# Nanobody substitutions against a gammaproteobacterial copper-binding protein

The target was a copper-binding protein from Gammaproteobacteria, possibly just one domain of it.

Target sequence: MKKNFKIFSITLLVFLATFQAKAHHGYPQYNLGGEGMALHGKIVTYRISNPHSYMTLIVVDDAGEEEVWAIETTDTARGMRTKGFTPTTLQAGDEVTMMVAPALNGDRTAVFRSVELADGTILPASGQ

Starting nanobody, numbered sequentially like the target: DVQLVESGGGLVHPGGSLRLSCAASGRTFSLYRMGWFRQAPGKDREFVAAILPSGGRTYYADSVQGRFTISRDNDKNSVYLQMNSLKPEDTAVYYCAALDPRYGGTLYEGYDYWGRGTQVTVSS

The two are predicted to dock like this:
């Protein structure tokens, strides 16, 4: 009867749950130490918010299929603003190249690292 | 630590063509925006061309648009500059440069790594 418990002993489950919840809310699920990857696509949503900002990007793969990527930042809205992001820096339909740290599990989710605008300007995230 | 080595420069008559190559060593070549710059004697270094990490979007200085083509081969860690319809004013040392997008920059500034250059001379 080693599972479940509900409790797992209750204290242990709470610690494991908080540890797992931290993994779901923090950044260990992303490959932050790796080289990252480039996504070329169109912005669908862009929201500067607290505690974190969010973007949705449609990427067309080599076979012509659309892939939806969910991107989050590690920064607060203030952190993003100090790097030059405003609520209108990106708009739906914008074609961008975005550098991201992808999820380790292969999901199409990632942490934002930078974006290249049409004029060649690169706006990086505040932190890594 | 990226090292860049240019090659393919030389002497060519006006109207001729040259193909420059830039070999990169080190990890992460496929993540960098690559660029070509040039510097004529007594003049400031100027932007020539740039190419995104994936090779999709390219940028050119007005003075070379339509005559030069930048390309990259991420499998060979190389970037190229095909130069056609060369003019005497294209005479310069040509430099390869790499920009790490994690630190930001513009089309013209913020390149982190530079090669030593290759001489191109366009003369009768």
């Amino acid at each position: 009867m080693k599972k479940n418990f509900k409790i797992f002993s209750i204290t242990l489950l709470v610690f494991l749950a908080t540890f797992q919840a931290k993994a779901h809310h923090g950044y260990p699920q992303y490959n932050l130490g790796g080289e990252g990857m480039a996504l070329h696509g169109k912005i669908v949503t862009y929201r500067i918010s607290n505690p974190h900002s969010y973007m949705t990007l449609i990427v067309v793969d080599d076979a012509g299929e659309e892939e939806v990527w969910a991107i989050e930042t590690t920064d607060t809205a203030r952190g993003m603003r100090t790097k030059g992001f405003t609520p209108t820096t990106l708009q739906a339909g914008d074609e961008v190249t975005m550098m991201v740290a992808p999820a380790l599990n292969g999901d199409r989710t990632a942490v934002f690292r930078s974006v290249e605008l049409a004029d060649g300007t690169i706006l990086p995230a505040s932190g890594q | 630590d990226v090292q860049l080595v240019e090659s393919g420069g030389g002497l060519v008559h006006p109207g001729g063509s040259l193909r420059l190559s830039c070999a990169a060593s080190g990890r992460t070549f496929s993540l960098y925006r690559m660029g070509w710059f040039r510097q004529a004697p007594g003049k400031d270094r100027e932007f020539v061309a740039a190419i995104l990490p994936s090779g999709g979007r390219t940028y050119y200085a007005d003075s070379v648009q339509g005559r030069f083509t930048i390309s990259r081969d991420n499998d060979k860690n190389s970037v190229y500059l095909q130069m056609n319809s060369l003019k005497p004013e294209d005479t310069a040392v040509y430099y390869c440069a790499a920009l790490d997008p994690r630190y930001g920059g513009t089309l013209y500034e913020g390149y982190d790594y530079w090669g030593r250059g290759t001489q191109v001379t366009v003369s009768s």

However plausible, the structures and binding effects described here are predictions, not measurements.

## T28S/L107P

The T28S/L107P mutant was inferior by the score to its parent, the starting design, which was kept. Binder Thr28 in CDR1 had rested against target Glu35, while Leu107 in CDR3 only grazed target Asp119 and Gly120. The mutant could not be placed reliably, leaving either substitution a possible cause.

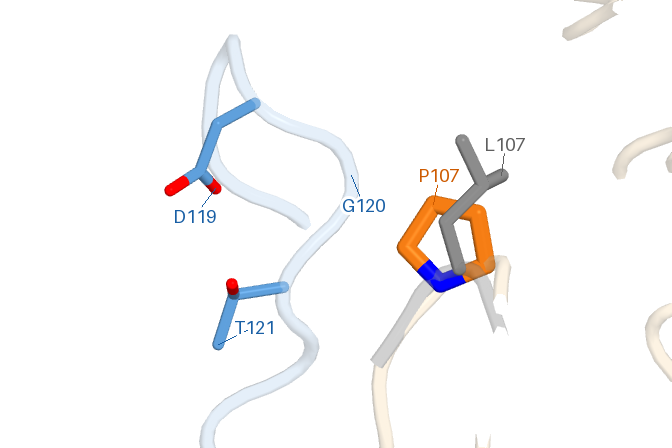
L107P near target Asp119, Gly120 and Thr121, with the old side chain gray, the new one orange and target residues blue. In every panel, a dashed line is a polar contact in that particular model; the description keeps to bonds found in a majority of the models.

## T28I/S54N

T28I/S54N scored about level with the parent and was not adopted. Binder Ile28 preserved the packing against target Glu35. In CDR2, Asn54 only brushed target Ala38 and His40, giving up the serine's hydrogen bond to His40 at no evident net cost.

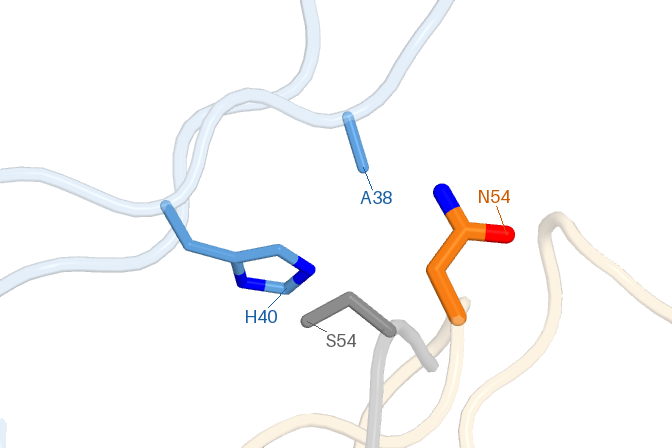
S54N beside target Ala38 and His40.

## G55W

G55W left the modelled interaction essentially unchanged, so the parent stayed. Neither glycine nor tryptophan at this CDR2 position made lasting contact with the target.

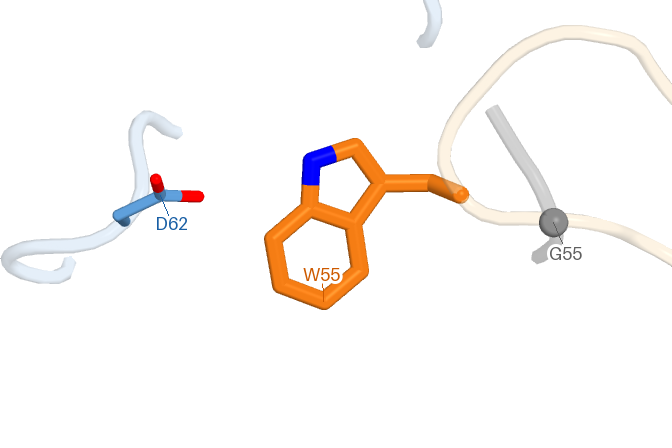
G55W and target Asp62, with the old binder laid onto the new pose.

## T28M/Y59L

With T28M/Y59L, the modelled interaction got weaker and the pair was dropped. Binder Thr28 had touched target Glu35, and Tyr59 in CDR2 had hydrogen-bonded to target Glu116 and leaned on Gly120. Leucine cannot supply that bond, a possible explanation, although the mutant's placement was uncertain and Met28 may have contributed.

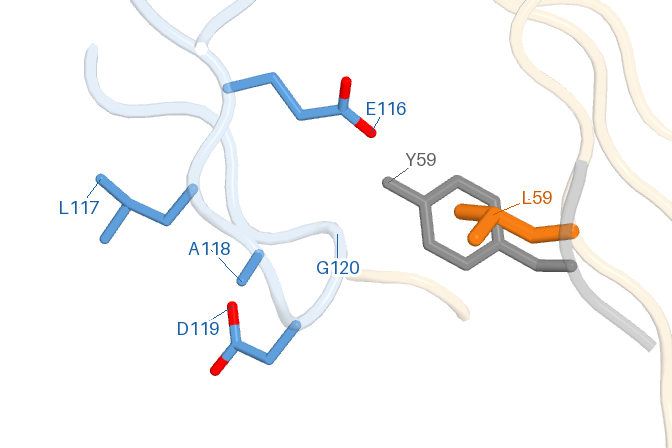
Y59L beside target residues Glu116 through Gly120.

## L52N

L52N was superior by the score and became the parent. In CDR2, Leu52 had lain against target Thr97 and Glu116, whereas Asn52 hydrogen-bonded to Thr97. An amide of similar size probably suited these polar strand residues in this pose.

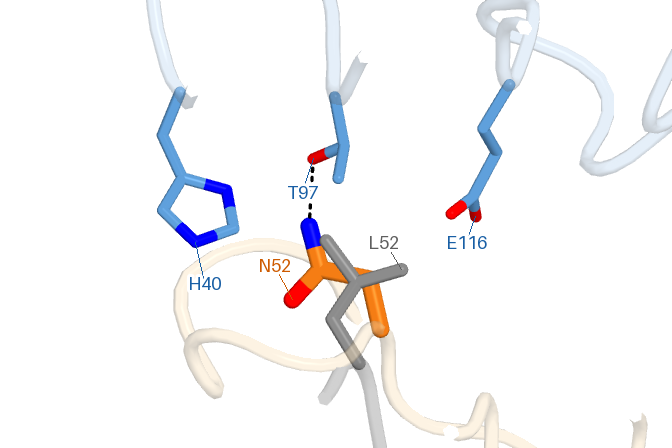
L52N among target His40, Thr97 and Glu116.

## P53L/G55W

P53L/G55W strengthened the modelled interaction and was carried forward. Binder Pro53 had skimmed target Thr97 and Glu116, and Leu53 made no persistent contact, but Trp55 now lay against target His40 and hydrogen-bonded to it. Binder Asn52 gained a bond to target Glu116, and Arg33 gained packing against target Gly120. The binder lost Thr28's contact with target Glu35 and Arg57's bond to the target's Glu95 backbone.

G55W alone had been neutral in the earlier parent, so Asn52 or the removal of the rigid proline may have helped the tryptophan reach the target.

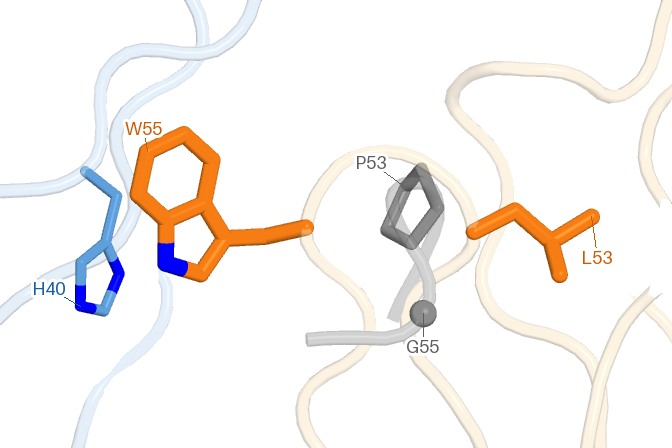
P53L/G55W and target His40, with the old binder laid onto the new pose.

## R57S/T106S

R57S/T106S was far inferior by the score and was discarded. Binder Arg57 had rested on target Ala118, while Thr106 in CDR3 lightly touched target Gly120 and Thr121. Shortening both side chains may have removed support, but no dependable pose emerged to show this.

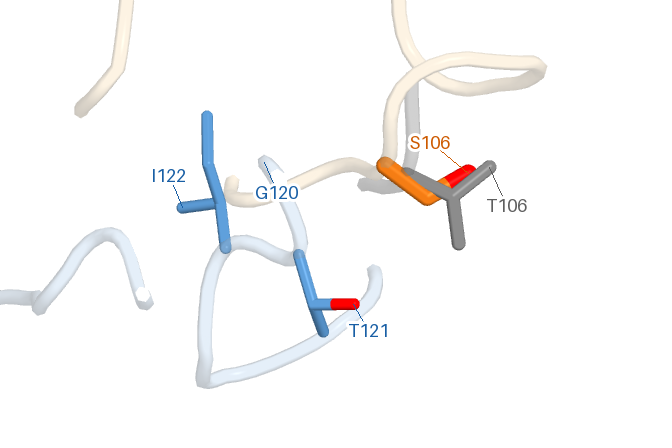
T106S near target Gly120, Thr121 and Ile122.

## N52R/P101S

The modelled interaction became much weaker with N52R/P101S, which was rejected. Binder Asn52 had bonded to target Glu116. Pro101 in CDR3 had nestled against target Met99 and Ile122, its backbone bonding to Ser114. With no trustworthy complex, crowding by arginine and loss of proline's nonpolar ring were both plausible causes.

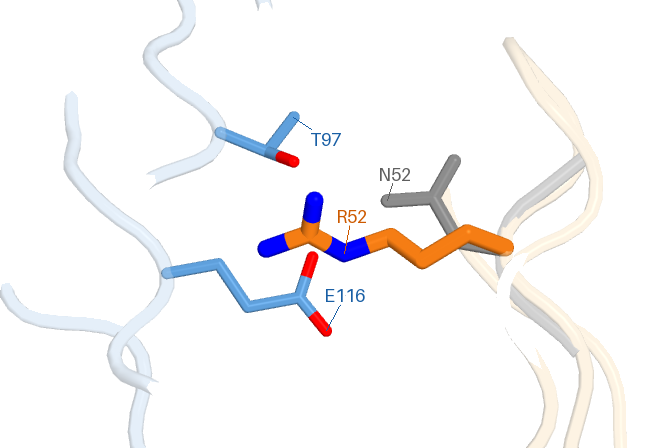
N52R near target Thr97 and Glu116, with the mutant laid onto the parent's pose.

## G105R/L107P

G105R/L107P fell far below the parent by the score and was set aside. Binder Gly105 had formed a backbone-to-backbone hydrogen bond with target Ile122, and Leu107 had skirted target Asp119 and Gly120. A large side chain or a nearby proline could disturb such close pairing, though the mutant's position was unresolved.

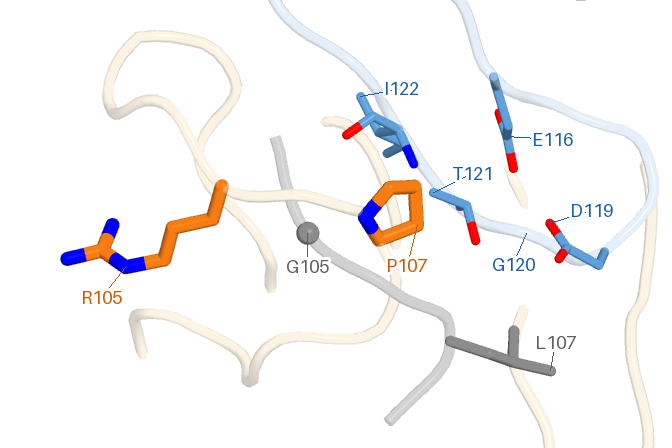
G105R/L107P near target Glu116 and Asp119 through Ile122, with the mutant laid onto the parent's pose.

## G104Y/Y108R

G104Y/Y108R proved superior by the score and became the next parent. In CDR3, Gly104 had scarcely reached target Ile122 and Pro124, whereas Tyr104 settled against Pro124. Binder position 108 made no sustained contact before or after. Aromatic rings pack well against proline, making Tyr104 the likelier contributor, although it was not tested alone.

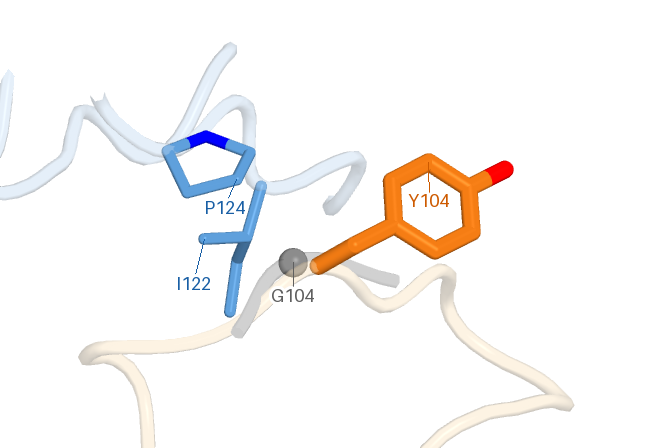
G104Y beside target Ile122 and Pro124.

## R33N/G105Y

R33N/G105Y made the modelled interaction far weaker and was not kept. Arg33 in CDR1 had formed a salt bridge with target Glu116, touched Gly120 and bonded to its backbone. Asparagine lacks both the reach and the charge for this, while Tyr105 may have disrupted the binder's backbone pairing with target Ile122. No credible pose was found.

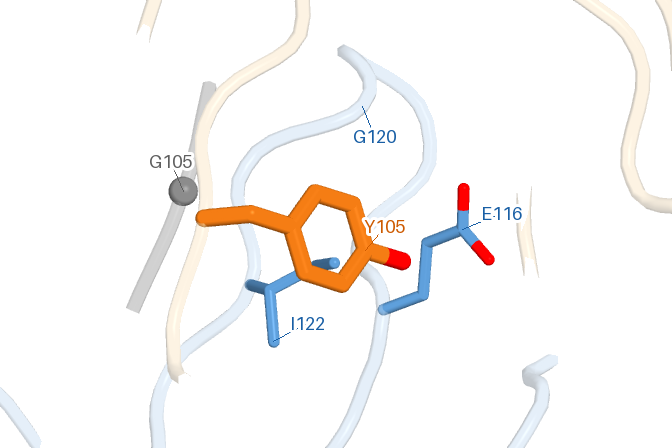
G105Y near target Glu116, Gly120 and Ile122, with the mutant laid onto the parent's pose.

## R102M/Y103T

By the score, R102M/Y103T was comparable to the parent, which remained. In CDR3, Arg102 had touched target Met99 while sitting near the like charge of target Arg113; neutral Met102 lay against both. Binder Tyr103 had contacted target Gln128, but Thr103 merely grazed target Ile122 and Pro124. Relieved repulsion and lost packing may have cancelled.

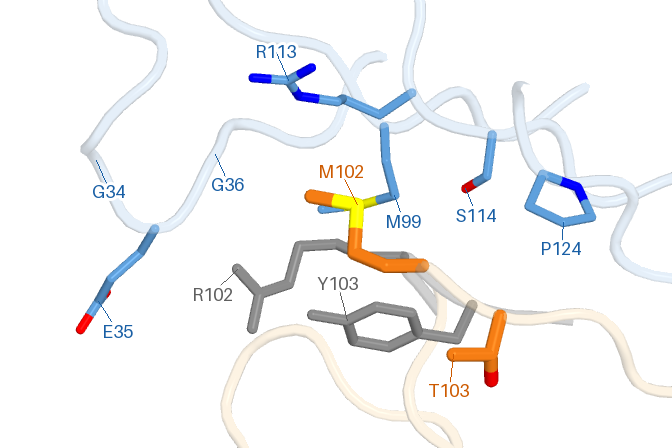
R102M/Y103T with target residues including Glu35, Met99, Arg113 and Pro124.

## N52Y/D112L

N52Y/D112L was much inferior by the score and went no further. Binder Asn52 had bonded to target Glu116, whereas Asp112 in CDR3 had no regular target partner. The mutant's pose was unreliable. Tyrosine, like arginine, may have been too large at position 52, or Asp112 may have supported the loop's shape.

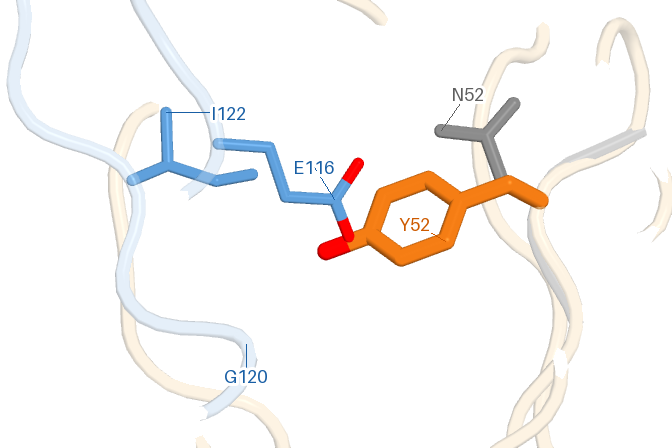
N52Y near target Glu116, Gly120 and Ile122, with the mutant laid onto the parent's pose.

## D100F/P101K

Under D100F/P101K, the modelled interaction weakened sharply, and the parent was retained. Binder Asp100 had not engaged the target consistently, but Pro101 had contacted target Met99 and made a backbone bond to Ser114. The mutant could not be docked convincingly, possibly because CDR3 lost the proline's shape and packing.

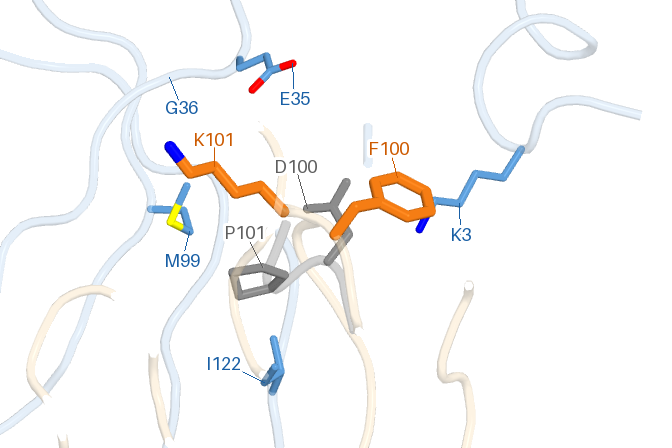
D100F/P101K with target residues including Glu35, Met99 and Ile122, the mutant laid onto the parent's pose.

## Y104K/L107N

Y104K/L107N was also far inferior by the score and was abandoned. Binder Tyr104 had covered target Pro124, and Leu107 had by now settled against target Gly120. Lysine and asparagine offer poorer nonpolar packing surfaces, which may explain why no clear binding arrangement emerged.

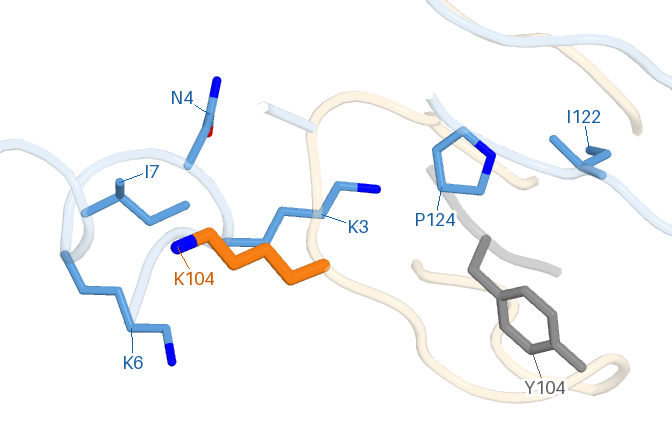
Y104K with target residues including Ile122 and Pro124, the mutant laid onto the parent's pose.

## T106Q/D112W

T106Q/D112W gave a much weaker modelled interaction and was turned down. Binder Thr106 had only brushed target Gly120 and Thr121, and Asp112 had made no stable contact. These sparse contacts did not explain the result, and the mutant's pose was uncertain.

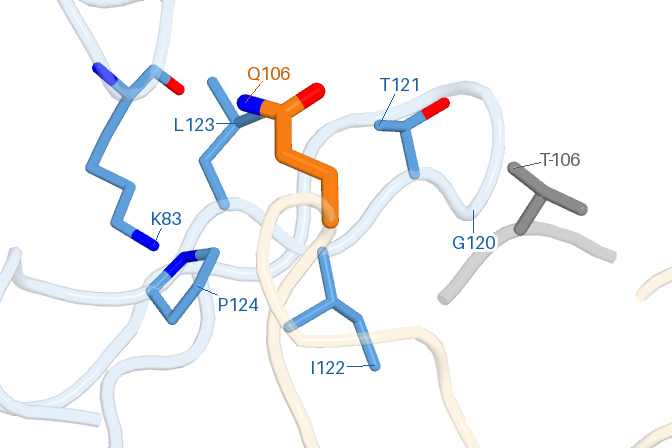
T106Q near target Lys83 and Gly120 through Pro124, with the mutant laid onto the parent's pose.

## N52L/R102Y

The modelled interaction grew stronger with N52L/R102Y, the new parent. Restored binder Leu52 exchanged asparagine's bond to target Glu116 for packing against Glu116 and Gly120. Tyr102 lay against target Met99 and Arg113 without arginine's charge conflict, and bonded to the target's Glu35 backbone.

Binder Thr28 also gained a bond to target Glu35, while Leu53 gained packing against target Thr97 and a backbone bond to Glu116. Binder Tyr59 lost target Glu116 and Gly120, and Leu107 lost Gly120. Since L52N had helped earlier, either Tyr102 outweighed the reversal or the preference at position 52 had shifted with its surroundings.

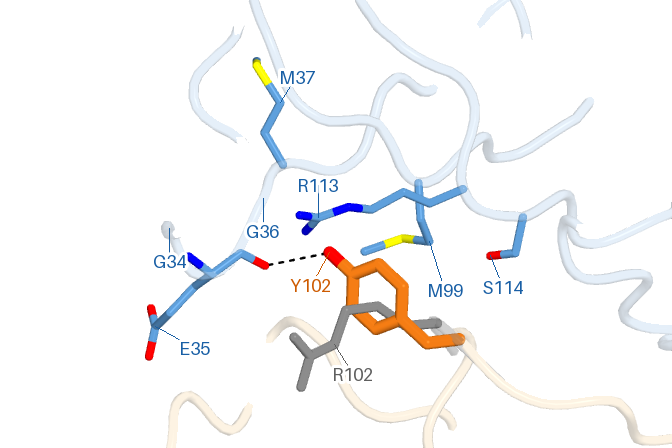
R102Y with target residues including Glu35, Met99 and Arg113.

## S54P/Y104F

S54P/Y104F was greatly inferior by the score, so the parent stood. Binder Ser54 had come to touch target Val96 and bond to Thr97 and Glu116 through both its backbone and its side chain. Proline has neither the hydroxyl nor the backbone NH for that network. Binder Tyr104 had lain against target Leu123 and Pro124, and phenylalanine keeps the ring, so Pro54 seemed the likelier cause, though no firm pose confirmed it.

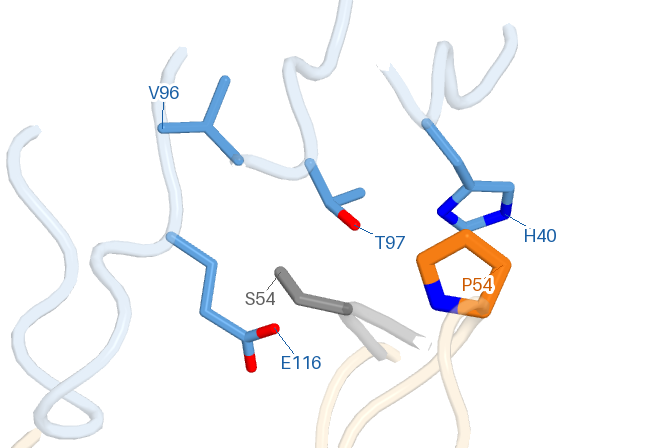
S54P near target His40, Val96, Thr97 and Glu116, with the mutant laid onto the parent's pose.

## The final design

The best design came from N52L/R102Y and differed from the start by P53L/G55W/R102Y/G104Y/Y108R. It was far superior to the start by the score, with a confidently predicted interface.

Final sequence: DVQLVESGGGLVHPGGSLRLSCAASGRTFSLYRMGWFRQAPGKDREFVAAILLSWGRTYYADSVQGRFTISRDNDKNSVYLQMNSLKPEDTAVYYCAALDPYYYGTLREGYDYWGRGTQVTVSS

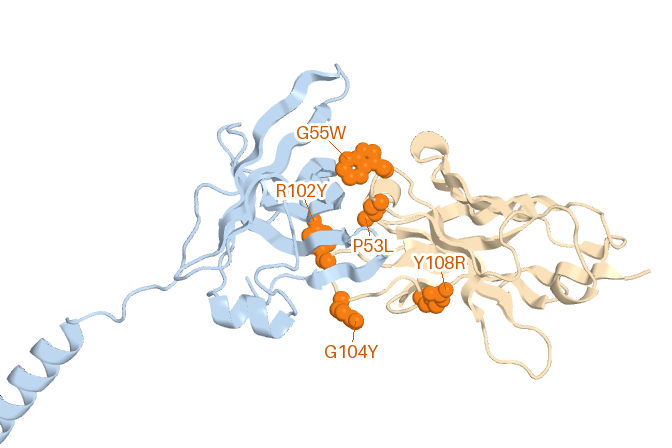
The whole final complex, with the target pale blue, the binder pale orange and side chains that differ from the start as orange spheres.

## What this target wants

The predictions favor a polar core around target Thr97 and Glu116, served by binder Arg33's positive charge and Ser54's small hydrogen-bonding side chain. Binder position 52 accepted medium-sized leucine or asparagine, depending on context. At the edges, binder Arg27 and Arg57 paired with target Glu35 and Glu95, and Trp55 lay against target Gly41 and Glu95.

In CDR3, they favor rings and a close-fitting backbone: Pro101 against target Met99, uncharged Tyr102 against target Met99 and Arg113, Tyr104 over target Leu123 and Pro124, and Gly105 paired with target Ile122.

They argue against bulk at binder positions 52 and 105, proline at 54 or 107, lysine at 104, and replacing Arg33, Arg57, Pro101 or Asp112. These cautions are provisional, because each came from mutants carrying a second substitution.